Design review of an antibody Fv against a Kurthia YopX domain protein

The target, a YopX protein domain-containing protein from Kurthia: MGNYRTGDKVVIRKDLIIDKWYDGLVWCKWKEHLKHLDYAVIVDVYGDGIYMIENGWVISELMIHQDK

The starting Fv: VH: EVQLVESGGGVVQPGRSLRLSCAASGFTVSDYDMHWVRQAPGRGLEWVAVIRSSGGTTHYVDSVKGRFTISRDNSKNTLYLQMNSLRAEDTAVYFCASEGEDAGDTINYWGQGTLVTVSS VL: DIQMTQSPSSLSASVGDRVTITCRASQSIRFSLNWYQQKPGKAPNLLIFAARALHSGVPSRFSGSGSGTEFTLTISSLQPEDFAAYYCLQKRSYPYTFGQGTRLEIK

In silico complex, binder last:
């Protein structure tokens, strides 16, 4: 079950490790630039904690920074 | 402009070896997962191998494990497939491809293929 | 290994038709499915990734749906340039596996 909905602003974790798996998705080198975003907007919800953010990037909930 | 150009195909006897090359321009091969995909004449696509962008981790389809080796030379921006102990069932057009899971700013490019024919 | 079964294997249709192609996975692949188009003598081109996301530059008449084990590619109004072979690819786990393909021919 995922915590986010379309329109939510999320921050990508800075400590993601290239080639490590996060809930069935691998963090790939070509996603590293996402760490530089102030925030990313959820544009689609796939279910099971999997999301698409703006510009077509697919991320898991484990890739999202949990902050207040 | 992005281009992938395969070379090294040809006609060989069973048991022999070939090395395929894939020269890339317009992007850096080490930044993306690079794949080989083959297609036997008149048949469907078969994924063969990948070399991962970081660490150089490789994976293969079972039918080629121990015989084929995927590699890259970053100084030449070139992907390779070393094919040893070739069999008739390896006859196919071999495509190199870059591929990502996401399409936002992603390169997804294929070469035009090189034909490998294994026959006595 | 995950087997991908595509249906139909071939299909005849007319310009303007709505066409549906299905892939079924032997076990759940969640959303990790791509669709490709291939014209004779050419390399495949990506149409759809992540089950339903349109690749850049792909016409909006193409759409993808499904998750888990059953997936559908739909062409809402067939155009002359759409007559080609279509393949699904699962990217959930290695080895990646293609469906056997669907040949879409002009009626």
């Amino acid at each position: 079950m995922g915590n986010y909905r379309t329109g939510d602003k999320v921050v990508i974790r800075k400590d993601l490790i290239i080639d490590k798996w996060y809930d069935g998705l691998v963090w790939c080198k070509w996603k590293e630039h996402l760490k530089h975003l102030d925030y990313a907007v959820i544009v689609d919800v796939y279910g099971d904690g999997i999301y698409m953010i703006e510009n077509g990037w697919v991320i898991s909930e484990l890739m999202i920074h949990q902050d207040k | 402009e992005v281009q992938l150009v395969e070379s090294g195909g040809g006609v060989v006897q069973p048991g022999r070896s070939l090395r395929l090359s894939c020269a890339a321009s317009g992007f850096t091969v080490s930044d993306y997962d690079m794949h080989w995909v083959r297609q036997a004449p008149g048949r469907g696509l078969e994924w063969v191998a990948v070399i991962r962008s970081s660490g150089g981790t490789t994976h293969y389809v079972d039918s080629v494990k121990g015989r084929f080796t995927i590699s890259r030379d970053n100084s030449k921006n070139t992907l390779y497939l070393q094919m040893n102990s070739l069999r008739a069932e390896d006859t196919a057009v071999y495509f190199c491809a870059s591929e990502g899971e996401d399409a936002g700013d992603t390169i997804n490019y294929w070469g035009q293929g090189t034909l490998v024919t294994v026959s006595s | 290994d995950i087997q991908m079964t595509q249906s139909p294997s071939s299909l005849s249709a007319s310009v303007g038709d709505r066409v549906t192609i299905t892939c079924r996975a032997s076990q759940s692949i969640r959303f990790s499915l791509n669709w490709y188009q291939q014209k004779p003598g050419k390399a495949p081109n990506l149409l759809i990734f992540a089950a339903r996301a349109l690749h850049s530059g792909v016409p909006s008449r193409f759409s993808g749906s499904g998750s888990g084990t059953e997936f559908t590619l739909t062409i809402s109004s067939l155009q002359p340039e759409d007559f080609a072979a279509y393949y699904c690819l699962q990217k959930r786990s290695y080895p990646y596996t293609f469906g056997q393909g669907t040949r879409l021919e002009i009626k």

The site combined a helical stretch of the target, Lys29 to Lys31, with neighboring strands and loops. The heavy chain lay against target Ile18, Asp19, Lys29 and Trp30. The light chain covered a hydrophobic patch of target Leu25, Tyr46, Ile50, Met52 and Val58, and reached the acidic Asp23 and Asp44.

All structures and binding effects here were computed, and experiments would be needed to confirm them. Each mutant was made from the baseline, meaning the best design up to that point. Numbering is sequential along each chain and follows no antibody scheme.

1. The first mutant was heavy S53L + heavy D105E + light R52F. Heavy Ser53 in CDR-H2 had grazed target Lys29 and Trp30, and heavy Asp105 in CDR-H3 had grazed Trp57. Light Arg52 in CDR-L2 had formed a salt bridge with target Asp44, hydrogen-bonded to the Val45 backbone and rested against Tyr46. The combination was computed to be strongly unfavorable, and no reliable pose emerged. Phenylalanine cannot supply arginine's polar bonds, a plausible cause, though the swaps were not separated.

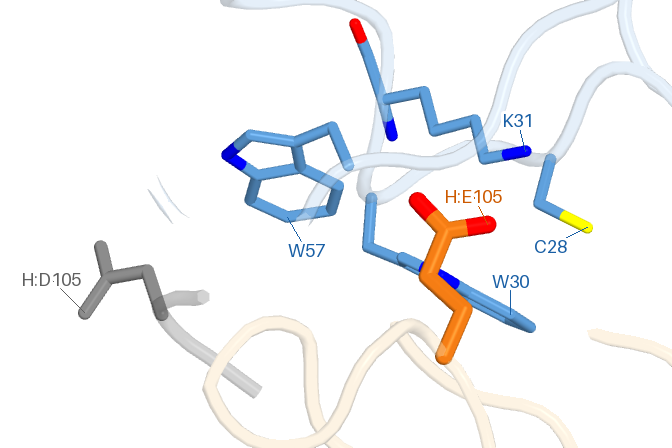
Heavy D105E is laid onto the earlier pose near target Cys28, Trp30, Lys31 and Trp57, with the old side chain gray, the new one orange and target residues blue. Only one of the repeated predictions is pictured each time, with dashes for its possible hydrogen bonds; the discussion ignores those that don't recur across predictions.

2. Light A51I enlarged a CDR-L2 residue that had no consistent contact with the target. It was computed to be favorable and became the baseline. The isoleucine only brushed target Tyr46, so it may have added a little hydrophobic cover or steadied the loop.

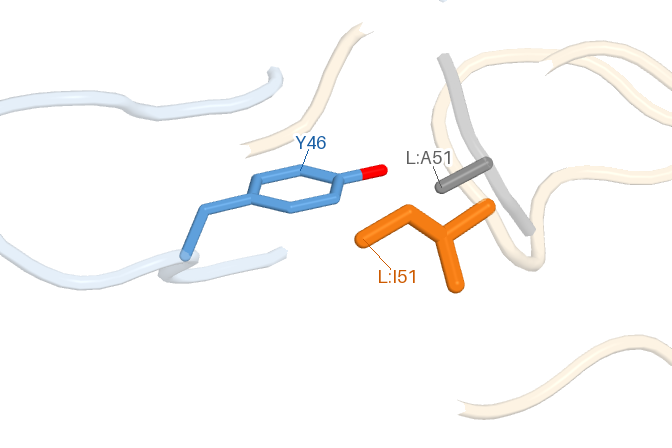
Light A51I is shown beside target Tyr46.

3. Light R52P replaced the arginine that engaged target Asp44, Val45 and Tyr46. The computed effect was strongly unfavorable, leaving the baseline unchanged. The Fv could not be placed with confidence, probably because the arginine's bonds were gone; proline may also have strained the loop.

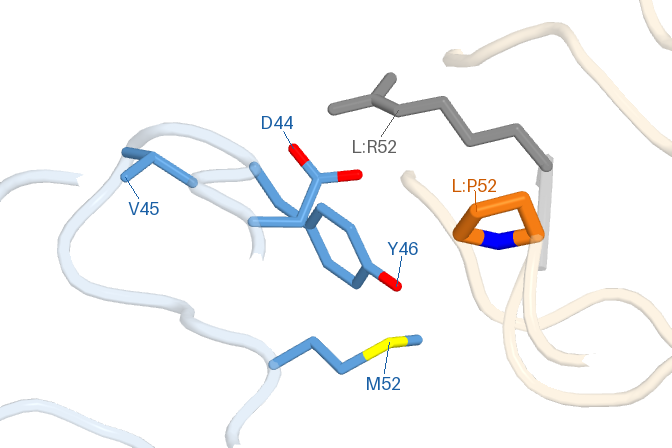
Light R52P appears with target Asp44, Val45, Tyr46 and Met52.

4. Heavy E99F put an aromatic ring in CDR-H3, where the glutamate had leaned on target Trp30. The swap was computed to be neutral and was not kept. The phenylalanine found no lasting contact, and the salt bridge to target Lys31 passed from heavy Asp105 to heavy Asp102. New packing by these aspartates on target Trp30 and Leu25 may have offset the losses, which included light Phe31's contact with Val58.

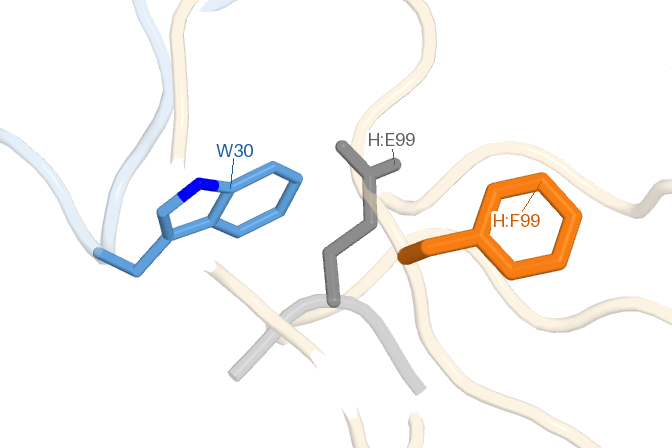
Heavy E99F is drawn with target Trp30.

5. Light R52G removed the side chain that reached target Asp44, Val45 and Tyr46. This was computed to be strongly unfavorable and was discarded. No dependable pose was found. Since flexible glycine fared like rigid proline, the missing arginine seemed a better explanation than loop stiffness.

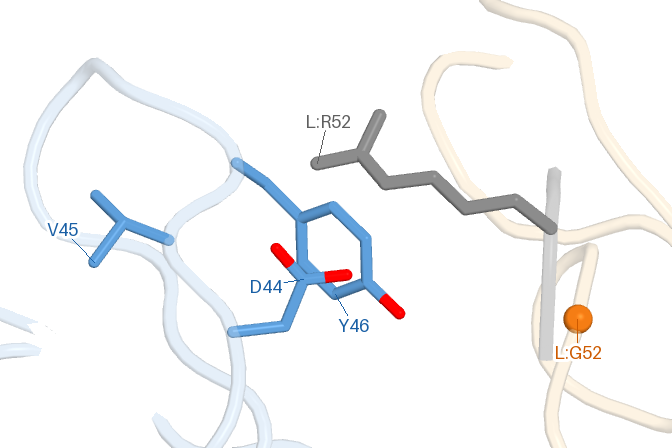
Light R52G is shown near target Asp44, Val45 and Tyr46.

6. Heavy R52S shortened the CDR-H2 arginine that had formed a salt bridge with target Asp19. The computed result was essentially unchanged, and the baseline kept its arginine. Serine hydrogen-bonded to the same aspartate, apparently an adequate substitute for the charge pair.

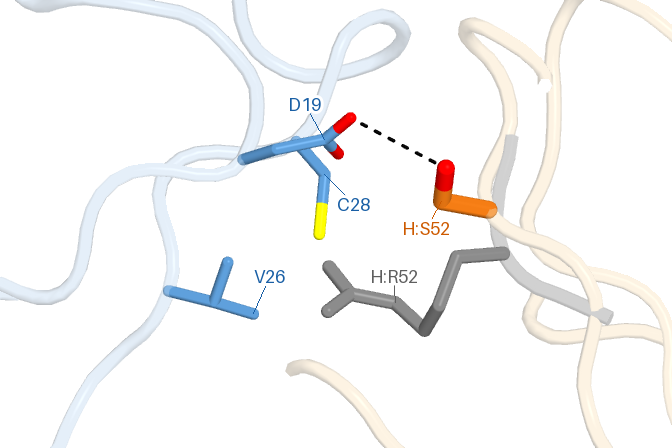
Heavy R52S appears among target Asp19, Val26 and Cys28.

7. Heavy S54L changed a CDR-H2 serine that sat against target Ile18. It was computed to be unfavorable and was dropped. Leucine touched both Ile18 and Asp19; elsewhere, heavy Glu101 gained contact with target Trp30 and light Phe49 lost Gly56. A bulky nonpolar group may have been a poor neighbor for the Asp19 carboxylate.

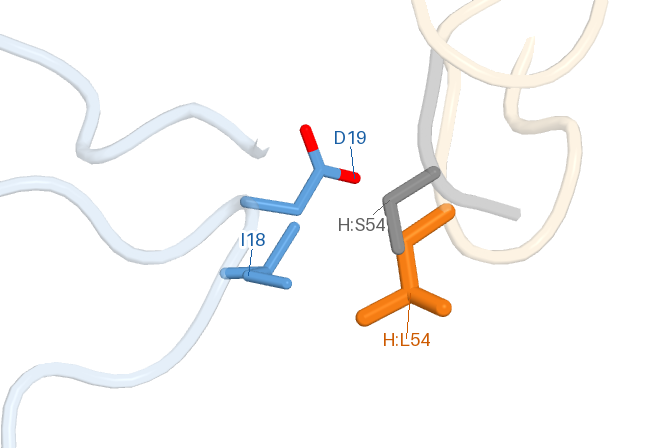
Heavy S54L is shown with target Ile18 and Asp19.

8. Heavy Y32R replaced a CDR-H1 tyrosine that lay against target Trp30. Computed to be neutral, the swap was not adopted. Arginine also lay against Trp30, suggesting that its long chain and flat guanidinium could stand in for the ring.

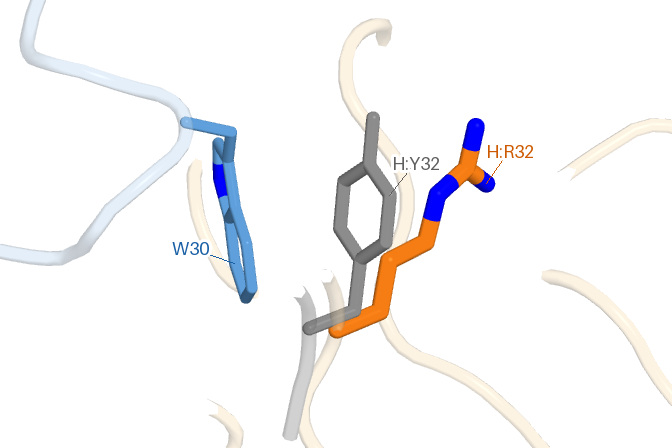
Heavy Y32R is drawn beside target Trp30.

9. Heavy Y32Q exchanged that same neighbor of target Trp30 for an amide. It made no appreciable computed difference, so tyrosine stayed. Glutamine only skimmed Trp30, while heavy Ala103 gained contact with target Gly56 and Trp57, perhaps in compensation.

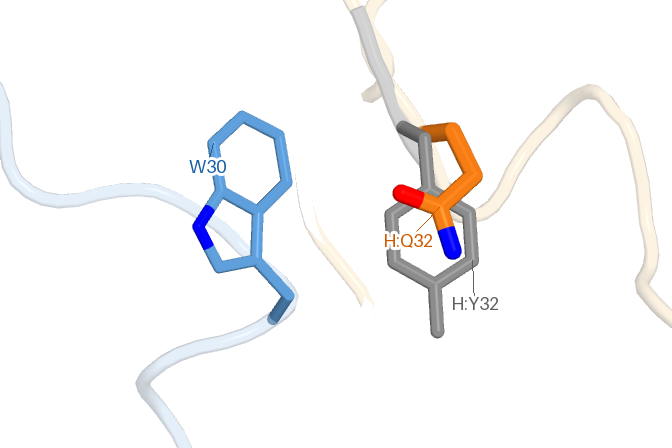
Heavy Y32Q appears next to target Trp30.

10. Heavy D105I altered a CDR-H3 aspartate that, in this baseline, hydrogen-bonded to target Trp30 and paired with Lys31. The swap was computed to be unfavorable and was set aside. Isoleucine scarcely reached Trp30, and heavy Asp33 lost its contact there too. Polar bonds had apparently been given up with little packing in return.

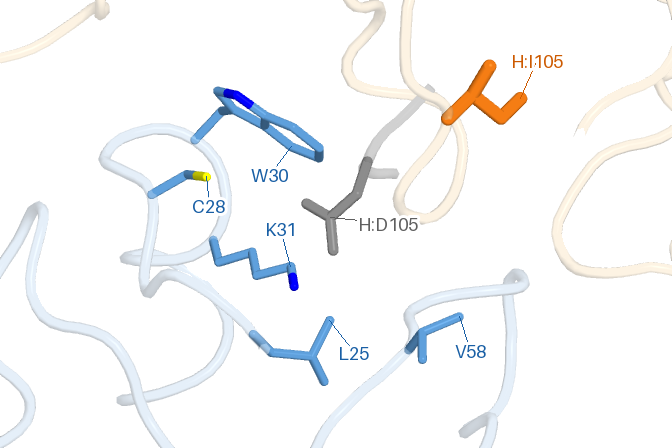
Heavy D105I is shown with target Leu25, Cys28, Trp30, Lys31 and Val58.

11. Heavy E101T shortened a CDR-H3 glutamate in marginal contact with target Trp57. The computed effect was favorable, and this mutant became the baseline. Threonine had no persistent target contact, so the contacts did not explain the gain. Removing a charge from an acidic loop may have helped.

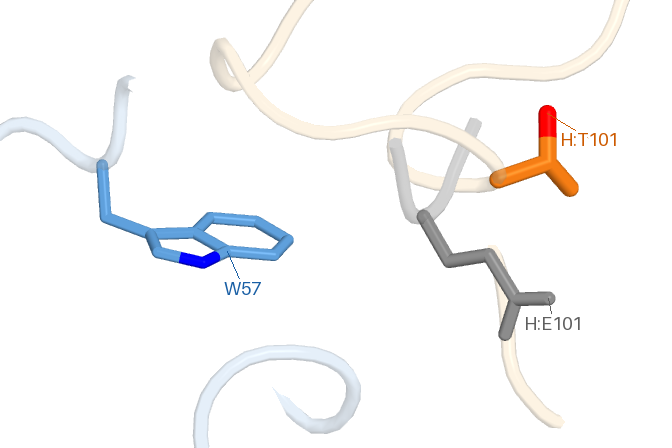
Heavy E101T is drawn near target Trp57.

12. Heavy G100P + D102E + A103N reworked CDR-H3. Gly100 had lightly touched target Trp30 and Trp57, Asp102 had grazed Trp57, and Ala103 had packed against it. Together the swaps were computed to be unfavorable, and the baseline stood. Pro100 made no regular contact, Glu102 still grazed Trp57, and Asn103 only skimmed target Asn55, Gly56 and Trp57. Heavy Ser54 gained contact with target Asp19, but heavy Asp105 lost its hydrogen bond to Trp30. A looser fit around the tryptophans was a possible cause.

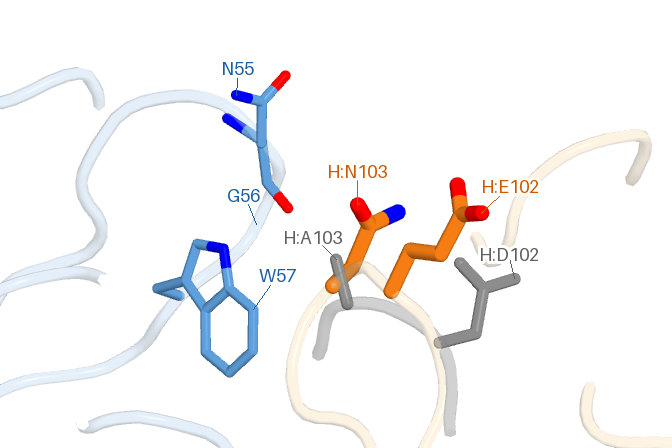
Heavy A103N + D102E appear with target Asn55, Gly56 and Trp57.

13. Heavy G100P + heavy D105P + light F49Y joined CDR-H3 swaps to a framework swap. Gly100 had brushed target Trp30 and Trp57, Asp105 had bonded to Trp30 and Lys31, and light Phe49 had rested on Met52 and Gly56. The mutant was computed to be favorable, and all three swaps entered the baseline. Heavy Pro105 settled on target Gly56 and Trp57, light Tyr49 hydrogen-bonded to the Gly56 backbone, and heavy Pro100 had no stable contact. Target Trp30 lost heavy Asp33 and Glu99 but gained packing and a backbone hydrogen bond from heavy Asp31. Unlike the earlier isoleucine, Pro105 found another surface, which may have offset the lost bonds, but no single swap could be credited.

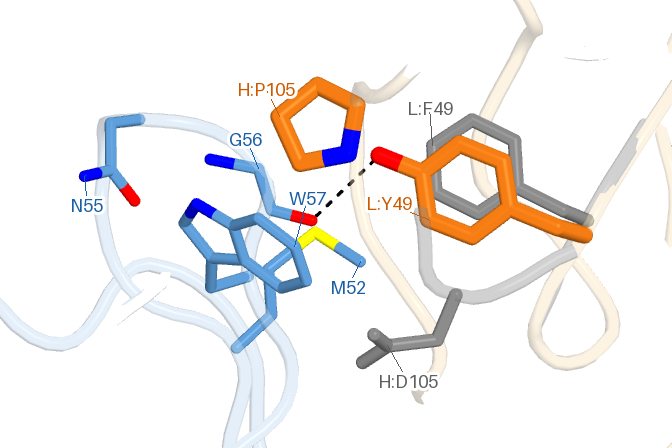
Heavy D105P + light F49Y are shown with target Met52, Asn55, Gly56 and Trp57, the old binder laid onto the new pose.

14. Heavy S54L + light F31M + light Y49R came next. Heavy Ser54 had touched target Asp19, light Phe31 in CDR-L1 had nestled among Leu25, Tyr46, Ile50 and Val58, and light Tyr49 had bonded to the Gly56 backbone. The set was computed to be strongly unfavorable and was not retained. Leucine still touched Asp19 and arginine kept the Gly56 bond, but methionine missed Val58. Heavy Ala103 also lost its backbone bond with target Val58, and heavy-chain packing on Trp21 and Leu25 disappeared. Poorer filling of the hydrophobic patch may have added to the cost seen for S54L alone.

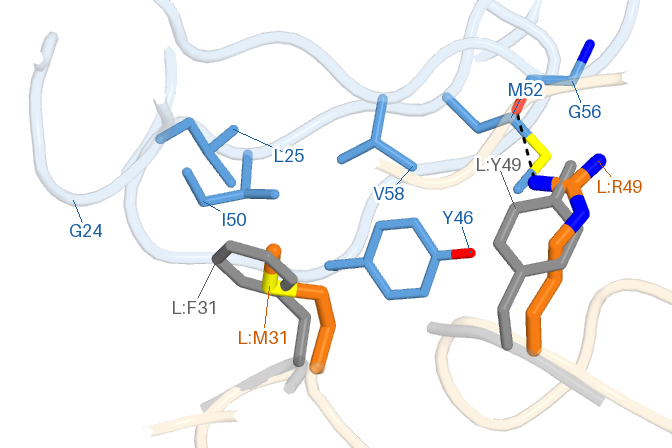
Light F31M + Y49R are drawn with target residues including Leu25, Tyr46, Ile50, Gly56 and Val58.

15. Heavy D102E + G104S + T106L enlarged three CDR-H3 residues. Asp102 had contacted target Leu25 and Val26 and formed a salt bridge with Lys31, Gly104 had skimmed Gly56 and Trp57, and Thr106 had lain against Trp30 and Trp57. Computed to be favorable, the trio was carried into the baseline. Glu102 hydrogen-bonded to the target's Val26 backbone, Ser104 met Trp57, and Leu106 kept both tryptophans. Heavy Pro100 gained packing and a backbone hydrogen bond to target Trp30, and heavy Pro105 reached Asn55, although heavy Thr101 left Val26 and heavy Ala103 lost its backbone bond to Val58. The loop as a whole probably fitted the tryptophans better.

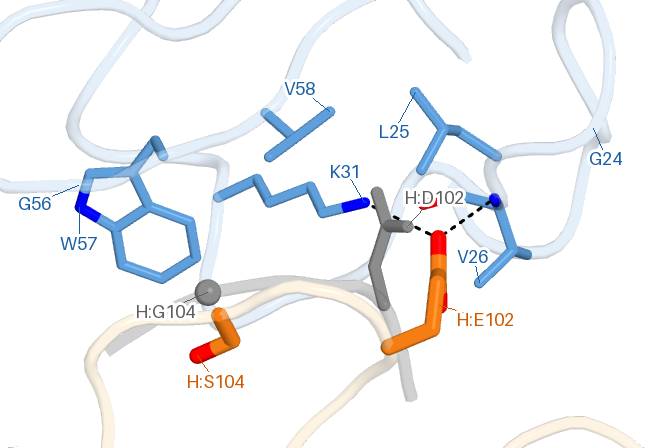
Heavy D102E + G104S appear with target residues including Leu25, Val26, Lys31, Gly56 and Trp57.

16. Light R52V substituted a short, branched side chain for the arginine contacting target Asp44, Val45 and Tyr46. The computed outcome was strongly unfavorable, and arginine stayed. The pose was too uncertain to interpret. Valine presumably lacked the reach, charge and hydrogen-bond donors that suited this strand.

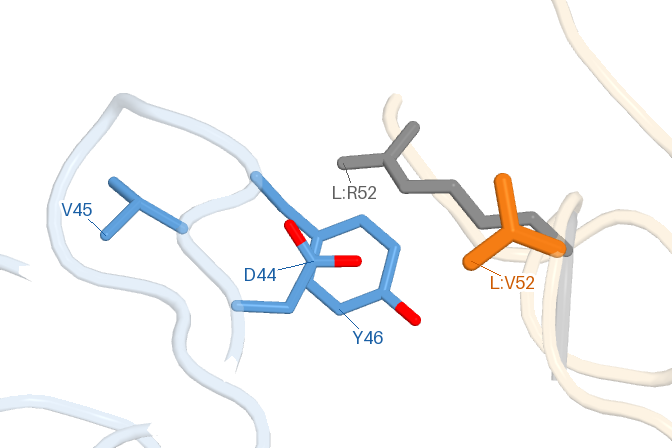
Light R52V is laid onto the earlier pose beside target Asp44, Val45 and Tyr46.

17. Heavy P100L + heavy A103G + light R52S changed both chains. Pro100 had packed against and hydrogen-bonded to target Trp30, Ala103 had touched Val58, and light Arg52 had engaged Asp44, Val45 and Tyr46. This mutant was computed to be strongly unfavorable and was rejected. Heavy Leu100 kept the Trp30 packing without the bond, heavy Gly103 made a backbone bond with Val58, and light Ser52 hardly reached Asp44 or Tyr46. Heavy-chain contacts with target Trp21 and Asn55 also vanished. The single swaps at light position 52 pointed to the lost arginine as a likely contributor.

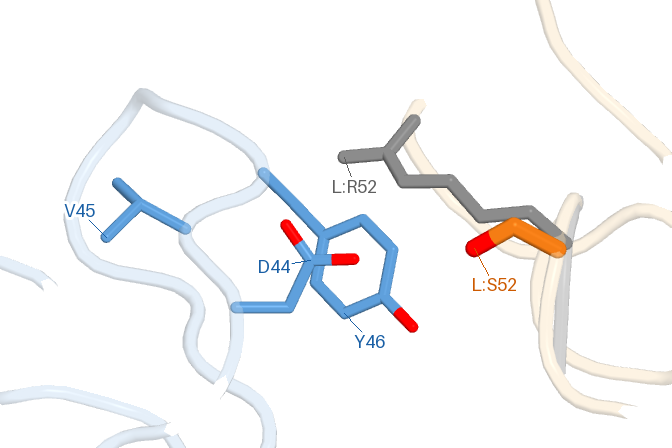
Light R52S is shown with target Asp44, Val45 and Tyr46.

18. Heavy Y32G + heavy R52I + light Y49N replaced residues that had met target Trp30, Trp21 and the Gly56 backbone, respectively. Their joint effect was computed to be strongly unfavorable, so the baseline held. Glycine only brushed Trp30, isoleucine grazed Asp19, and asparagine kept no steady contact. Heavy Ile107 picked up target Trp30, but heavy Pro100 let go of it and heavy Pro105 lost Asn55. Other single swaps at both heavy positions had been tolerated, so these particular replacements, the lost Gly56 bond or the combined trimming could have been responsible.

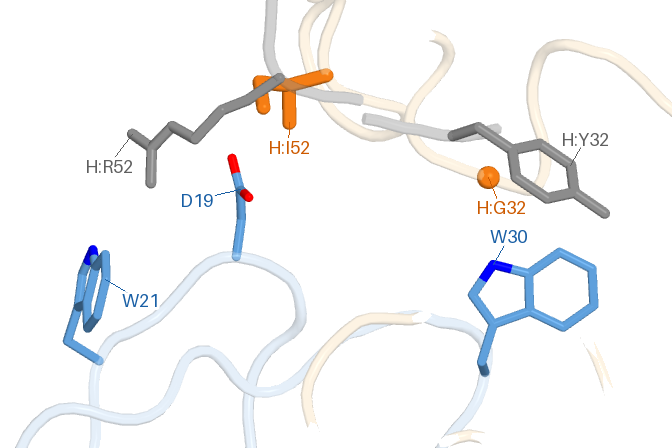
Heavy R52I + Y32G are drawn with target Asp19, Trp21 and Trp30.

The best design overall was mutant 15, computed to be far more favorable than the start, with a confidently predicted interface. It carried heavy G100P + E101T + D102E + G104S + D105P + T106L and light F49Y + A51I.

The final Fv: VH: EVQLVESGGGVVQPGRSLRLSCAASGFTVSDYDMHWVRQAPGRGLEWVAVIRSSGGTTHYVDSVKGRFTISRDNSKNTLYLQMNSLRAEDTAVYFCASEPTEASPLINYWGQGTLVTVSS VL: DIQMTQSPSSLSASVGDRVTITCRASQSIRFSLNWYQQKPGKAPNLLIYAIRALHSGVPSRFSGSGSGTEFTLTISSLQPEDFAAYYCLQKRSYPYTFGQGTRLEIK

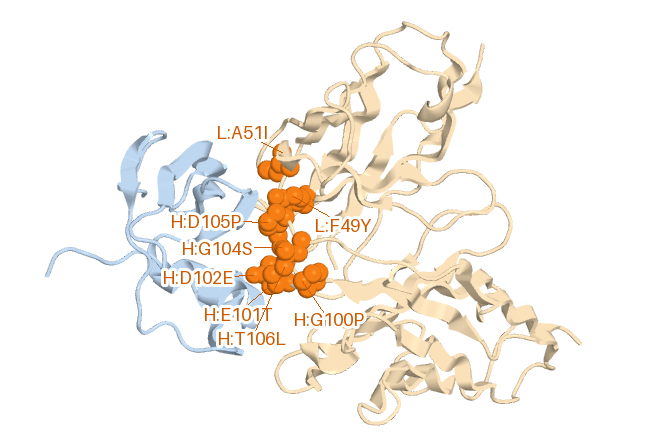
The whole final complex is shown with the target pale blue, the binder pale orange and side chains that differ from the start as orange spheres.

The predictions most clearly favored arginine at light position 52, where it could pair with target Asp44, bond to the Val45 backbone and lie against Tyr46. Every mutant lacking it was computed to be strongly unfavorable. Beside it, isoleucine was preferred to alanine at light position 51. The best model also used aromatic light Phe31 in the hydrophobic patch and light Tyr49 as a hydrogen-bond partner for target Gly56, though both positions were varied only in combinations. Light Arg30 and heavy Asp31 paired with target Asp23 and Lys29 but were never tested.

In CDR-H3, the predictions favored a less acidic loop fitted around target Trp30 and Trp57. Heavy Thr101 helped on its own, whereas Pro100, Glu102, Ser104, Pro105 and Leu106 were supported only in groups. Heavy position 32 tolerated arginine or glutamine, and heavy position 52 tolerated serine. Beyond replacing light Arg52, the changes to avoid on this evidence were leucine at heavy position 54 beside target Asp19, shrinking several contact residues at once, and giving up the polar bonds of heavy position 105 without new packing in return.